# Nanobody substitutions against a DUF6894 domain-containing protein

The target was a DUF6894 domain-containing protein from an unclassified Bosea.

Target sequence (possibly a single domain): MARFYFDTDDGTAADADDEGVDFPDRESAKNAAHAILAVMIGEKLPISDNIGLRVVVRDEYGRPFYRAGLNLEGAEIPQA

Starting nanobody, numbered sequentially rather than by an antibody scheme: EVQLVESGGGLVQAGGSLRLSCVASGITIGNGLMAWYRQPPGNERDWVATIIGSFINYADSVKGRFTVSRDNAKNTLYLQMNSLEPEDTATYYCWDYKRNIWGQGTLVTVSS

Co-folded model of the target and the binder:
């Protein structure tokens, strides 16, 4: 059991987590980071062809140990 | 005004069940990170469970007995508590991570 911190960046704003969230272990915190990214992308759609989302997970000592990200890259297909 | 209001607490016999509700007003809870905590009498507040979108994580002491869900149409977070034990006696609080808002709590007393 420990408190983990989830620093996020949605391409327009970086948000350092000063509060933290309790999880049983690092694996649970990594899975939570994936869930946080899924929620973030849902809030951004359908606005842009290009979305870059990032999360960094810090342990109870404030040390980063995991990062994850999502990218949406859309493009028009040229016509011949 | 932004509020979380818990309800559904009460006195129950060991082995019984209760369903707690946390109704949000002034915000839409959506798929955001929310959690349940509990404070046993005379003790520190303990983590119970966290929900992020469809991801749910439980403390070992409640796993298999407690279930978190939410109903976005009612803007409500739920905690279904089954197979209650006297050790589950506590004031239960819901928490919204993004806004760092707590409800007032609802007391659950489990008698043996």
């Amino acid at each position: 059991m420990a408190r983990f911190y989830f620093d996020t960046d949605d391409g327009t704003a970086a948000d350092a987590d000063d509060e933290g969230v309790d999880f049983p272990d690092r694996e649970s915190a990594k899975n939570a980071a994936h869930a946080i990214l899924a929620v973030m992308i849902g809030e951004k759609l359908p606005i842009s062809d290009n979305i870059g989302l990032r999360v960094v997970v810090r342990d109870e000592y404030g040390r980063p140990f995991y990062r994850a990200g999502l990218n949406l890259e859309g493009a028009e297909i040229p016509q011949a | 005004e932004v509020q979380l209001v818990e309800s559904g607490g009460g006195l129950v016999q060991a082995g019984g069940s209760l369903r707690l509700s946390c109704v949000a007003s002034g915000i839409t809870i959506g798929n955001g990170l929310m959690a349940w905590y509990r404070q046993p009498p005379g003790n520190e507040r303990d983590w119970v469970a966290t929900i992020i979108g469809s991801f749910i994580n439980y403390a070992d002491s409640v796993k298999g007995r407690f279930t978190v869900s939410r109903d976005n149409a009612k803007n409500t977070l739920y905690l279904q508590m089954n197979s209650l034990e006297p050790e589950d006696t506590a004031t239960y609080y819901c928490w919204d991570y993004k806004r760092n808002i707590w409800g007032q709590g609802t007391l659950v007393t489990v008698s043996s």

All structures and binding effects described here were computed, not measured.

## Round 1: N100→Y

N100, in the binder's CDR3, lay against the target loop residue E19 and hydrogen-bonded to it. Against the target, the N100→Y variant was predicted to perform worse than the running best, the starting design. The tyrosine still leaned on E19 but made no hydrogen bond. A bulky, uncharged ring may have been a poor match for this acidic stretch, and N100 was kept.

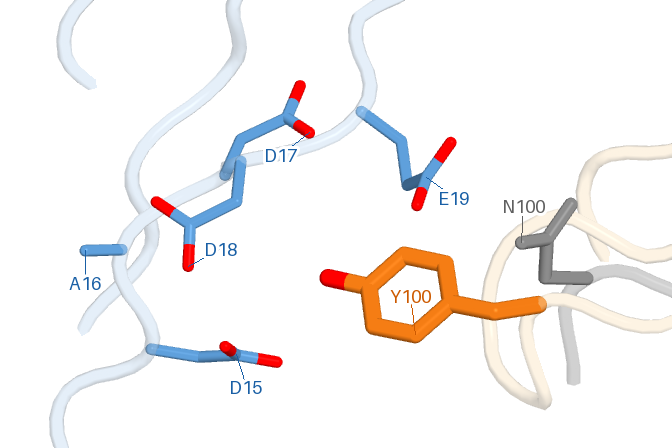
N100→Y near target residues D15 to E19, with the old side chain in gray, the new one in orange and the target in blue. Here and below, any dashes link polar atoms that lie close in one sampled model; some don't hold up in repeat predictions, and the text doesn't count them.

## Round 2: T50→R + G53→Y

In the binder's CDR2, T50 rested on F23 of a target strand, while G53 only grazed V39 of a target helix. T50→R + G53→Y likely made a far poorer binder than the running best. The variant had no reliable placement on the target. Both substitutions added considerable bulk, so crowding was a plausible cause, but neither could be singled out.

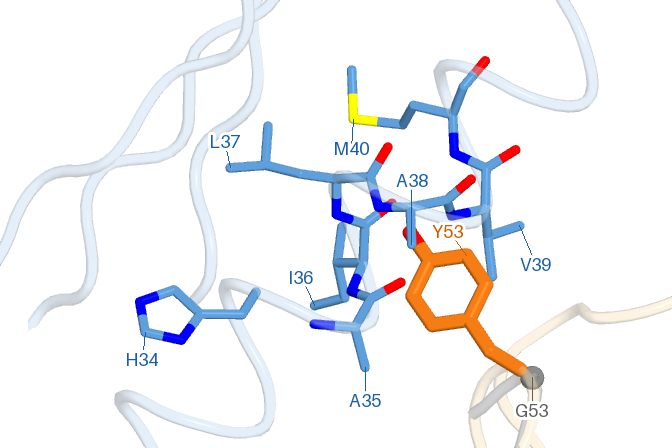
G53→Y beside target residues H34 to M40, with the variant laid onto the earlier design's pose.

## Round 3: L33→F + T50→E

The binder's L33, in CDR1, contacted target V21, and its T50 contacted target F23. Following L33→F + T50→E, the modelled complex showed severely impaired binding. How the two proteins met became uncertain. The larger ring may not have fitted against V21, or the glutamate may have paid a cost for burying its charge near F23. The pair was discarded.

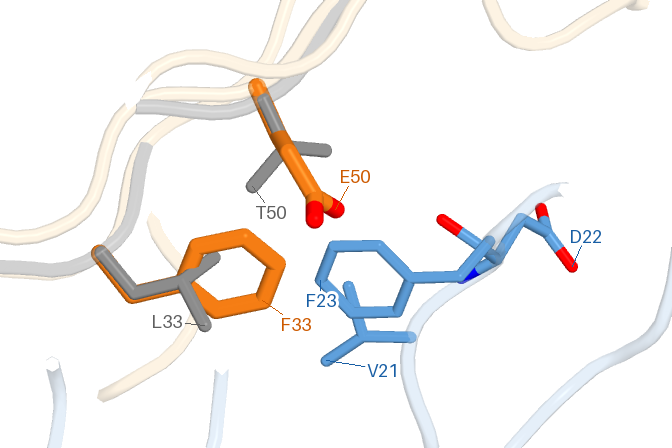
L33→F + T50→E near target V21, D22 and F23, with the variant laid onto the earlier design's pose.

## Round 4: Y97→E

Y97, in the binder's CDR3, lay against target D17 and V21 and hydrogen-bonded to D17. Predicted binding to the target after Y97→E was sharply reduced. No dependable pose emerged. Glutamate removed the aromatic surface and brought a negative charge toward D17 and E19 of the target, so lost packing and repulsion probably both contributed. Y97 was retained.

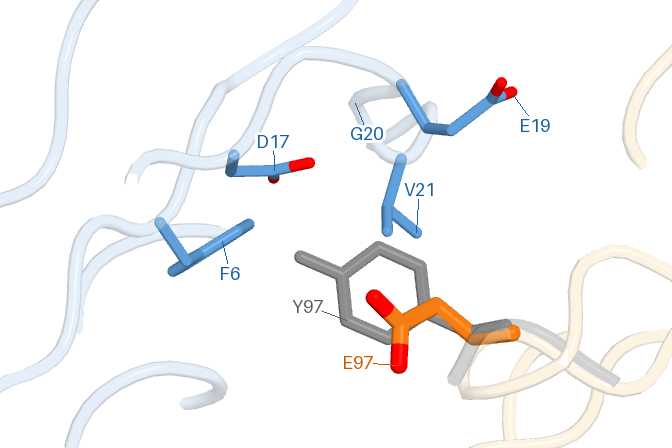
Y97→E with target F6, D17, E19, G20 and V21.

## Round 5: G53→S

The binder's G53 sat at the edge of the interface, just within reach of target V39. The G53→S variant brought no gain and no loss in predicted binding. The serine formed no lasting contact with the target. There seemed to be room for a small side chain but little for it to do, and the glycine stayed.

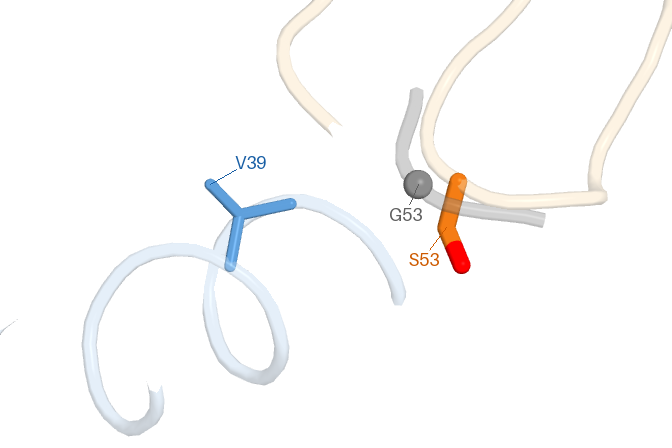
G53→S beside target V39.

## Round 6: I52→M + F55→R

Both CDR2 residues lay on the target helix, I52 against A32, A35 and I36, and F55 against N31, A32 and A35. I52→M + F55→R probably impaired binding badly. The model could not settle the variant on the target. Alanines leave a shallow, nonpolar surface that likely offered little to a charged arginine, although the switch from branched isoleucine to flexible methionine could also have mattered. Neither was carried forward.

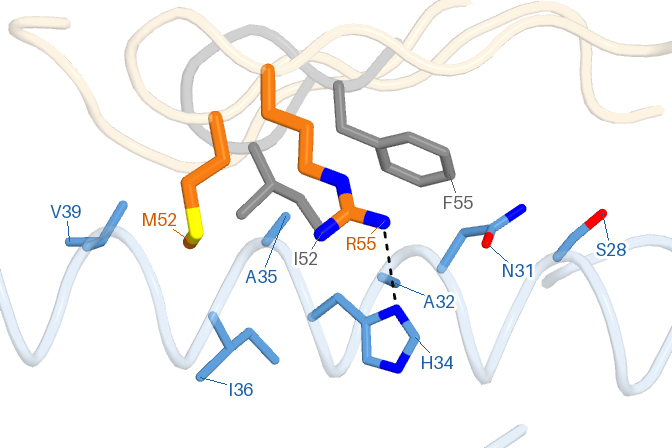
I52→M + F55→R with target S28, N31, A32, H34, A35, I36 and V39.

## Round 7: Y97→W

This round returned to the binder's Y97, which contacted target V21 and hydrogen-bonded to D17. Against the target, the Y97→W variant was predicted to perform better than the running best, and it took over that role.

The tryptophan kept the packing on D17 and V21, still hydrogen-bonded to D17, and also reached target F6 in a strand and I36 in the helix. Its larger ring system apparently filled more of the hydrophobic space between them, while the indole NH could serve as a donor in place of the tyrosine hydroxyl. Glutamate in round 4 had offered neither the ring nor the donor.

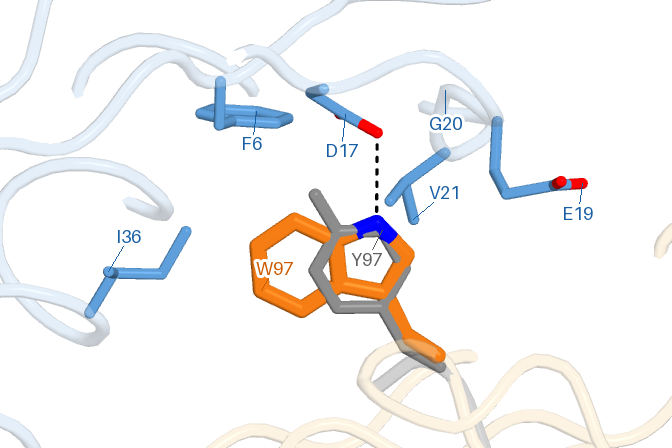
Y97→W with target F6, D17, E19, G20, V21 and I36.

## Round 8: G53→K + F55→G

In the binder, now carrying W97, G53 skimmed target V39 and F55 covered N31, A32 and A35. G53→K + F55→G likely gave a much poorer binder than the running best. Its position on the target was unresolved. Glycine left no side chain to cover the helix, and lysine put a long, charged one near nonpolar V39. Either could have been responsible, and both were dropped.

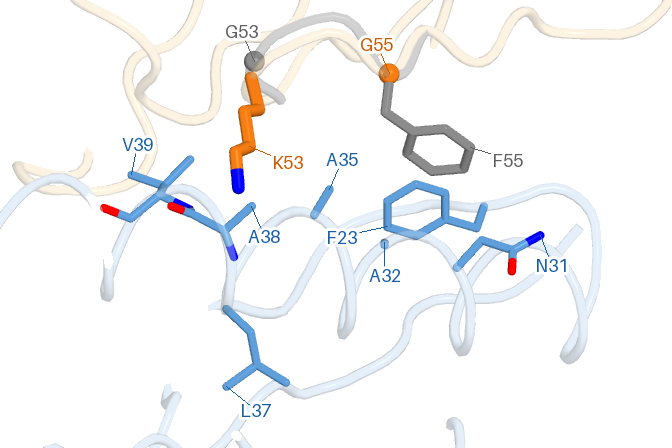
G53→K + F55→G near target F23, N31, A32, A35, L37, A38 and V39, with the variant laid onto the earlier design's pose.

## Round 9: L33→I + N100→L

The binder's L33 touched target V21, and its N100 hydrogen-bonded to target E19. Following L33→I + N100→L, the complex showed greatly impaired binding in the prediction. No trustworthy arrangement was found. Isoleucine branches closer to the backbone than leucine and may have fitted V21 less well, while leucine at 100 could offer no polar partner to E19. The effects could not be separated, and the running best stood.

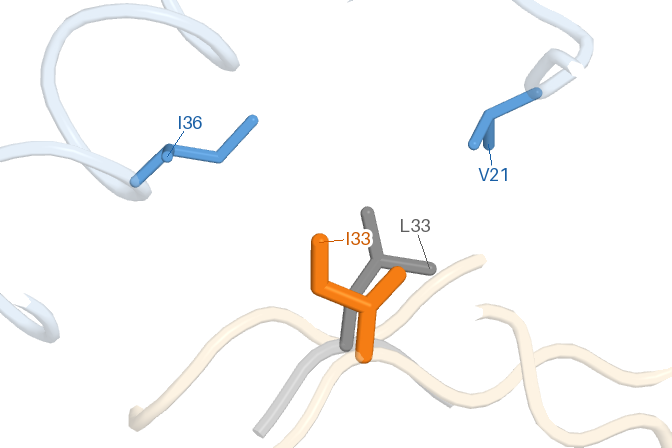
L33→I with target V21 and I36.

## Round 10: I52→T + W97→E

The binder's I52 sat on target A32, A35 and I36, and its W97 contacted F6, D17, V21 and I36. Binding to the target after I52→T + W97→E was predicted to fall steeply.

The nanobody moved to a different pose. T52 hydrogen-bonded to target D7 and lay against D7, A16 and R58. E97 formed salt bridges with target R54 and R67, contacted V56 and R67, and made a backbone hydrogen bond to R67. These contacts belonged to another surface and evidently did not make up for leaving the original site. The result agreed with round 4, though the threonine's share was unknown, and the pair was rejected.

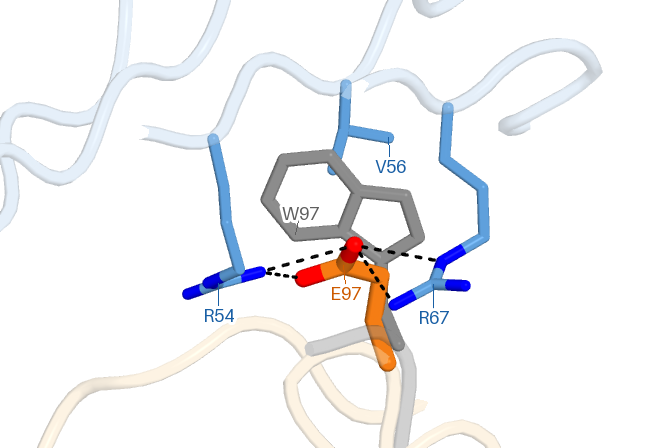
W97→E with target R54, V56 and R67, with the old binder laid onto the new pose.

## Round 11: N100→H

The binder's N100 still held its hydrogen bond to target E19. The N100→H variant was predicted to bind about as well as the running best, which stayed in place. Histidine lay against E19 without that bond, as tyrosine had in round 1. Losing the bond was therefore unlikely to explain the tyrosine result alone, and the smaller, more polar imidazole may simply have suited the acidic surroundings better.

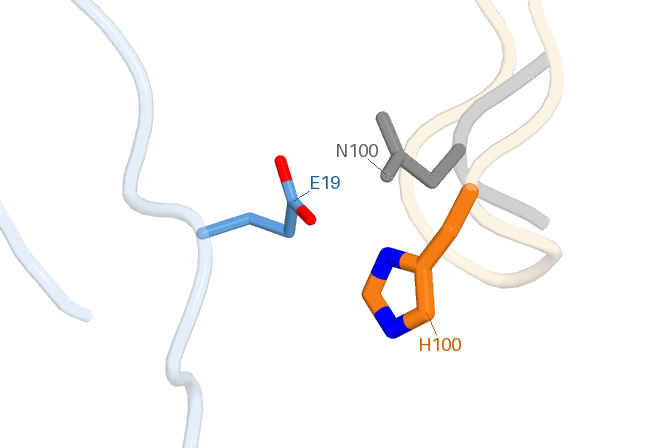
N100→H beside target E19.

## Round 12: K98→H

K98, in the binder's CDR3, made only slight contact with E43 of the target helix. K98→H probably impaired binding, so the lysine was kept. The histidine had no persistent contact with the target. Being shorter and mostly neutral, it may have lost an electrostatic attraction to E43 that did not depend on close packing.

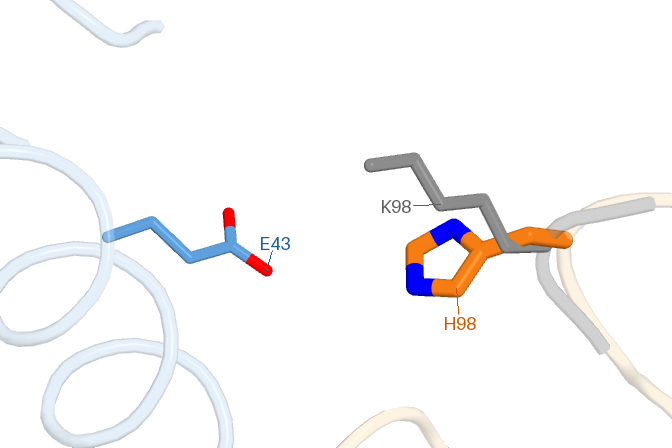
K98→H near target E43.

## Round 13: F55→M

The binder's F55 lay across target N31, A32 and A35. Against the target, the F55→M variant was expected to perform on par with the running best. Methionine contacted the same helix residues, and elsewhere the binder's K98 gained a salt bridge with target E43, without a net benefit. A sizeable nonpolar side chain appeared to be enough at 55, whether or not it was aromatic. F55 remained in the running best.

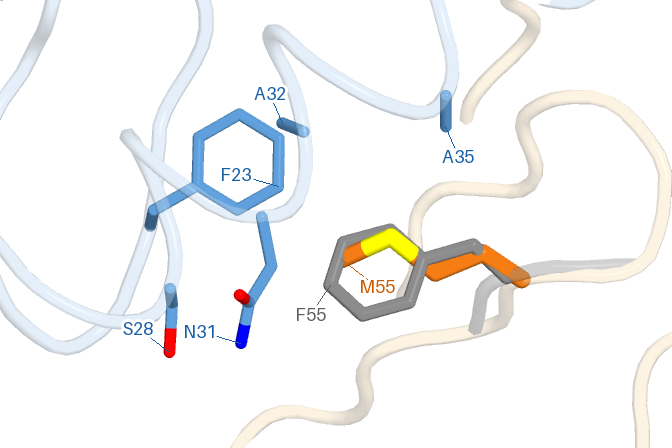
F55→M with target F23, S28, N31, A32 and A35.

## Round 14: N100→R

Here the binder's N100, the hydrogen-bond partner of target E19, was replaced by a long, basic residue. N100→R left the binder likely on par with the running best and was not adopted. The arginine lay against E19 and formed salt bridges with target D15, D17 and D18, while the binder's K98 again paired with E43. Exposed salt bridges often add little once the costs of shedding water and ordering a flexible side chain are paid, which may explain the level result.

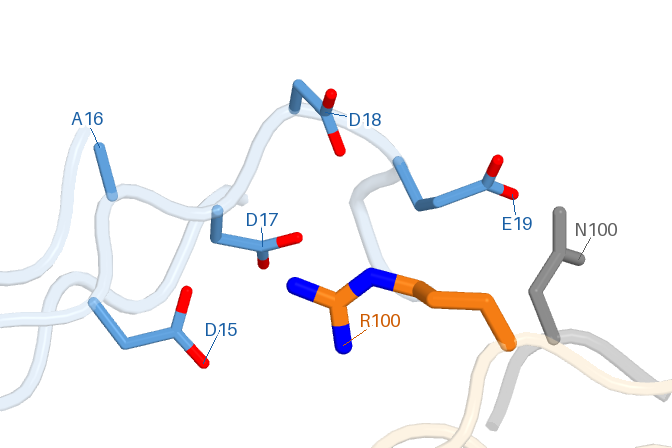
N100→R with target residues D15 to E19.

## Round 15: I52→M + W95→Y

The binder's I52 contacted target A32, A35 and I36, while W95 in CDR3 rested on V21. Following I52→M + W95→Y, the modelled complex showed heavily impaired binding. The variant could not be placed with any certainty. The smaller ring at 95 may have left a gap over V21, or methionine may have matched the helix poorly. I52→M had also appeared in round 6, but was never tested alone. Both original residues were kept.

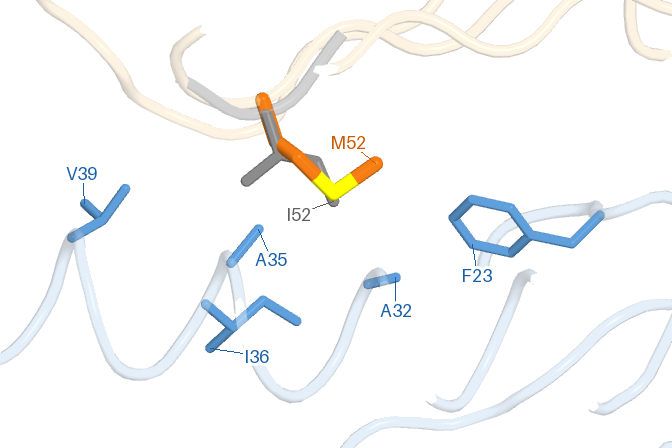
I52→M with target F23, A32, A35, I36 and V39.

## Round 16: N57→Q + Y58→F

In the binder's CDR2, N57 lay against target F23 and hydrogen-bonded to S28, and Y58 lightly brushed P24. Binding to the target after N57→Q + Y58→F was predicted to improve, and this variant became the running best. Q57 stayed on F23 but lost the bond to S28, and F58 remained only marginally in contact with P24. These contacts did not explain the gain, and neither substitution could be credited alone.

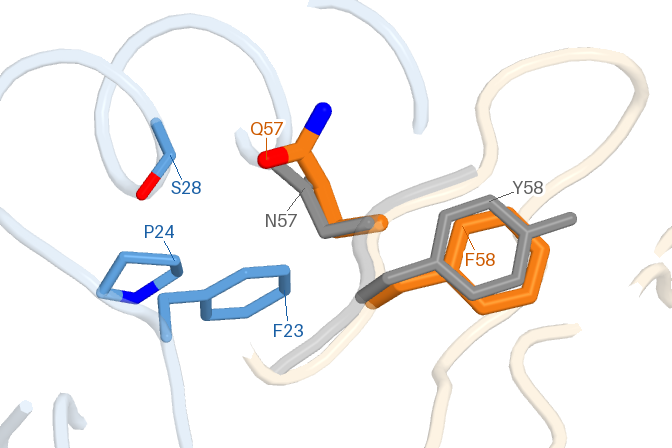
N57→Q + Y58→F with target F23, P24 and S28.

## Overall best design

The best design carried N57→Q + Y58→F + Y97→W. It was predicted to bind better than the starting nanobody, and its interface was modelled with confidence.

Final sequence: EVQLVESGGGLVQAGGSLRLSCVASGITIGNGLMAWYRQPPGNERDWVATIIGSFIQFADSVKGRFTVSRDNAKNTLYLQMNSLEPEDTATYYCWDWKRNIWGQGTLVTVSS

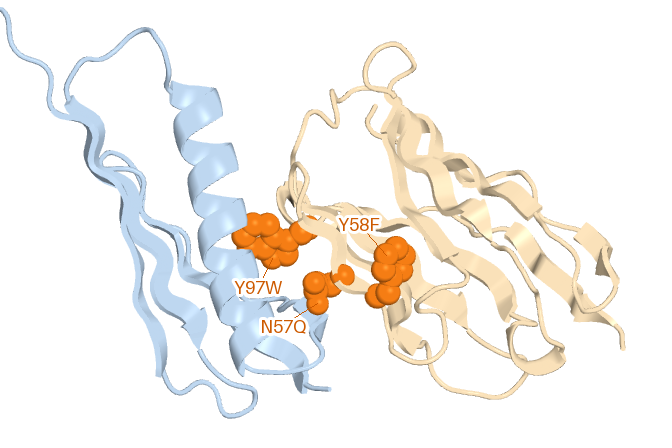
The whole final complex, with the target in pale blue, the binder in pale orange and the side chains that differ from the start as orange spheres.

## What the target wants from a binder

The predictions favored nonpolar coverage of the target's V21 and F23 and the adjacent helix. The clearest preference was at binder position 97, for a large aromatic that could donate a hydrogen bond to target D17. Tryptophan did so while reaching F6, V21 and I36. Binder L33 and W95 also covered V21, T50 and Q57 met F23, and I52 and F55 covered the helix around A32 and A35, with methionine an acceptable alternative at 55. The binder's framework contributed through Y37, hydrogen-bonded to target D22, and W47, against M1, D22 and P24, though neither was varied.

At the margins, the predictions favored lysine over histidine at binder position 98, near target E43, and asparagine, histidine or arginine over tyrosine at 100, near E19. Glycine or serine served at 53, and Q57 and F58 were favored as a pair.

They argued most clearly against glutamate at binder position 97. Every pair that altered L33, T50, I52 or W95, put a large residue at 53, or put arginine or glycine at 55 also fared far worse in the models, although individual blame was unresolved. Added salt bridges gave no predicted advantage in themselves.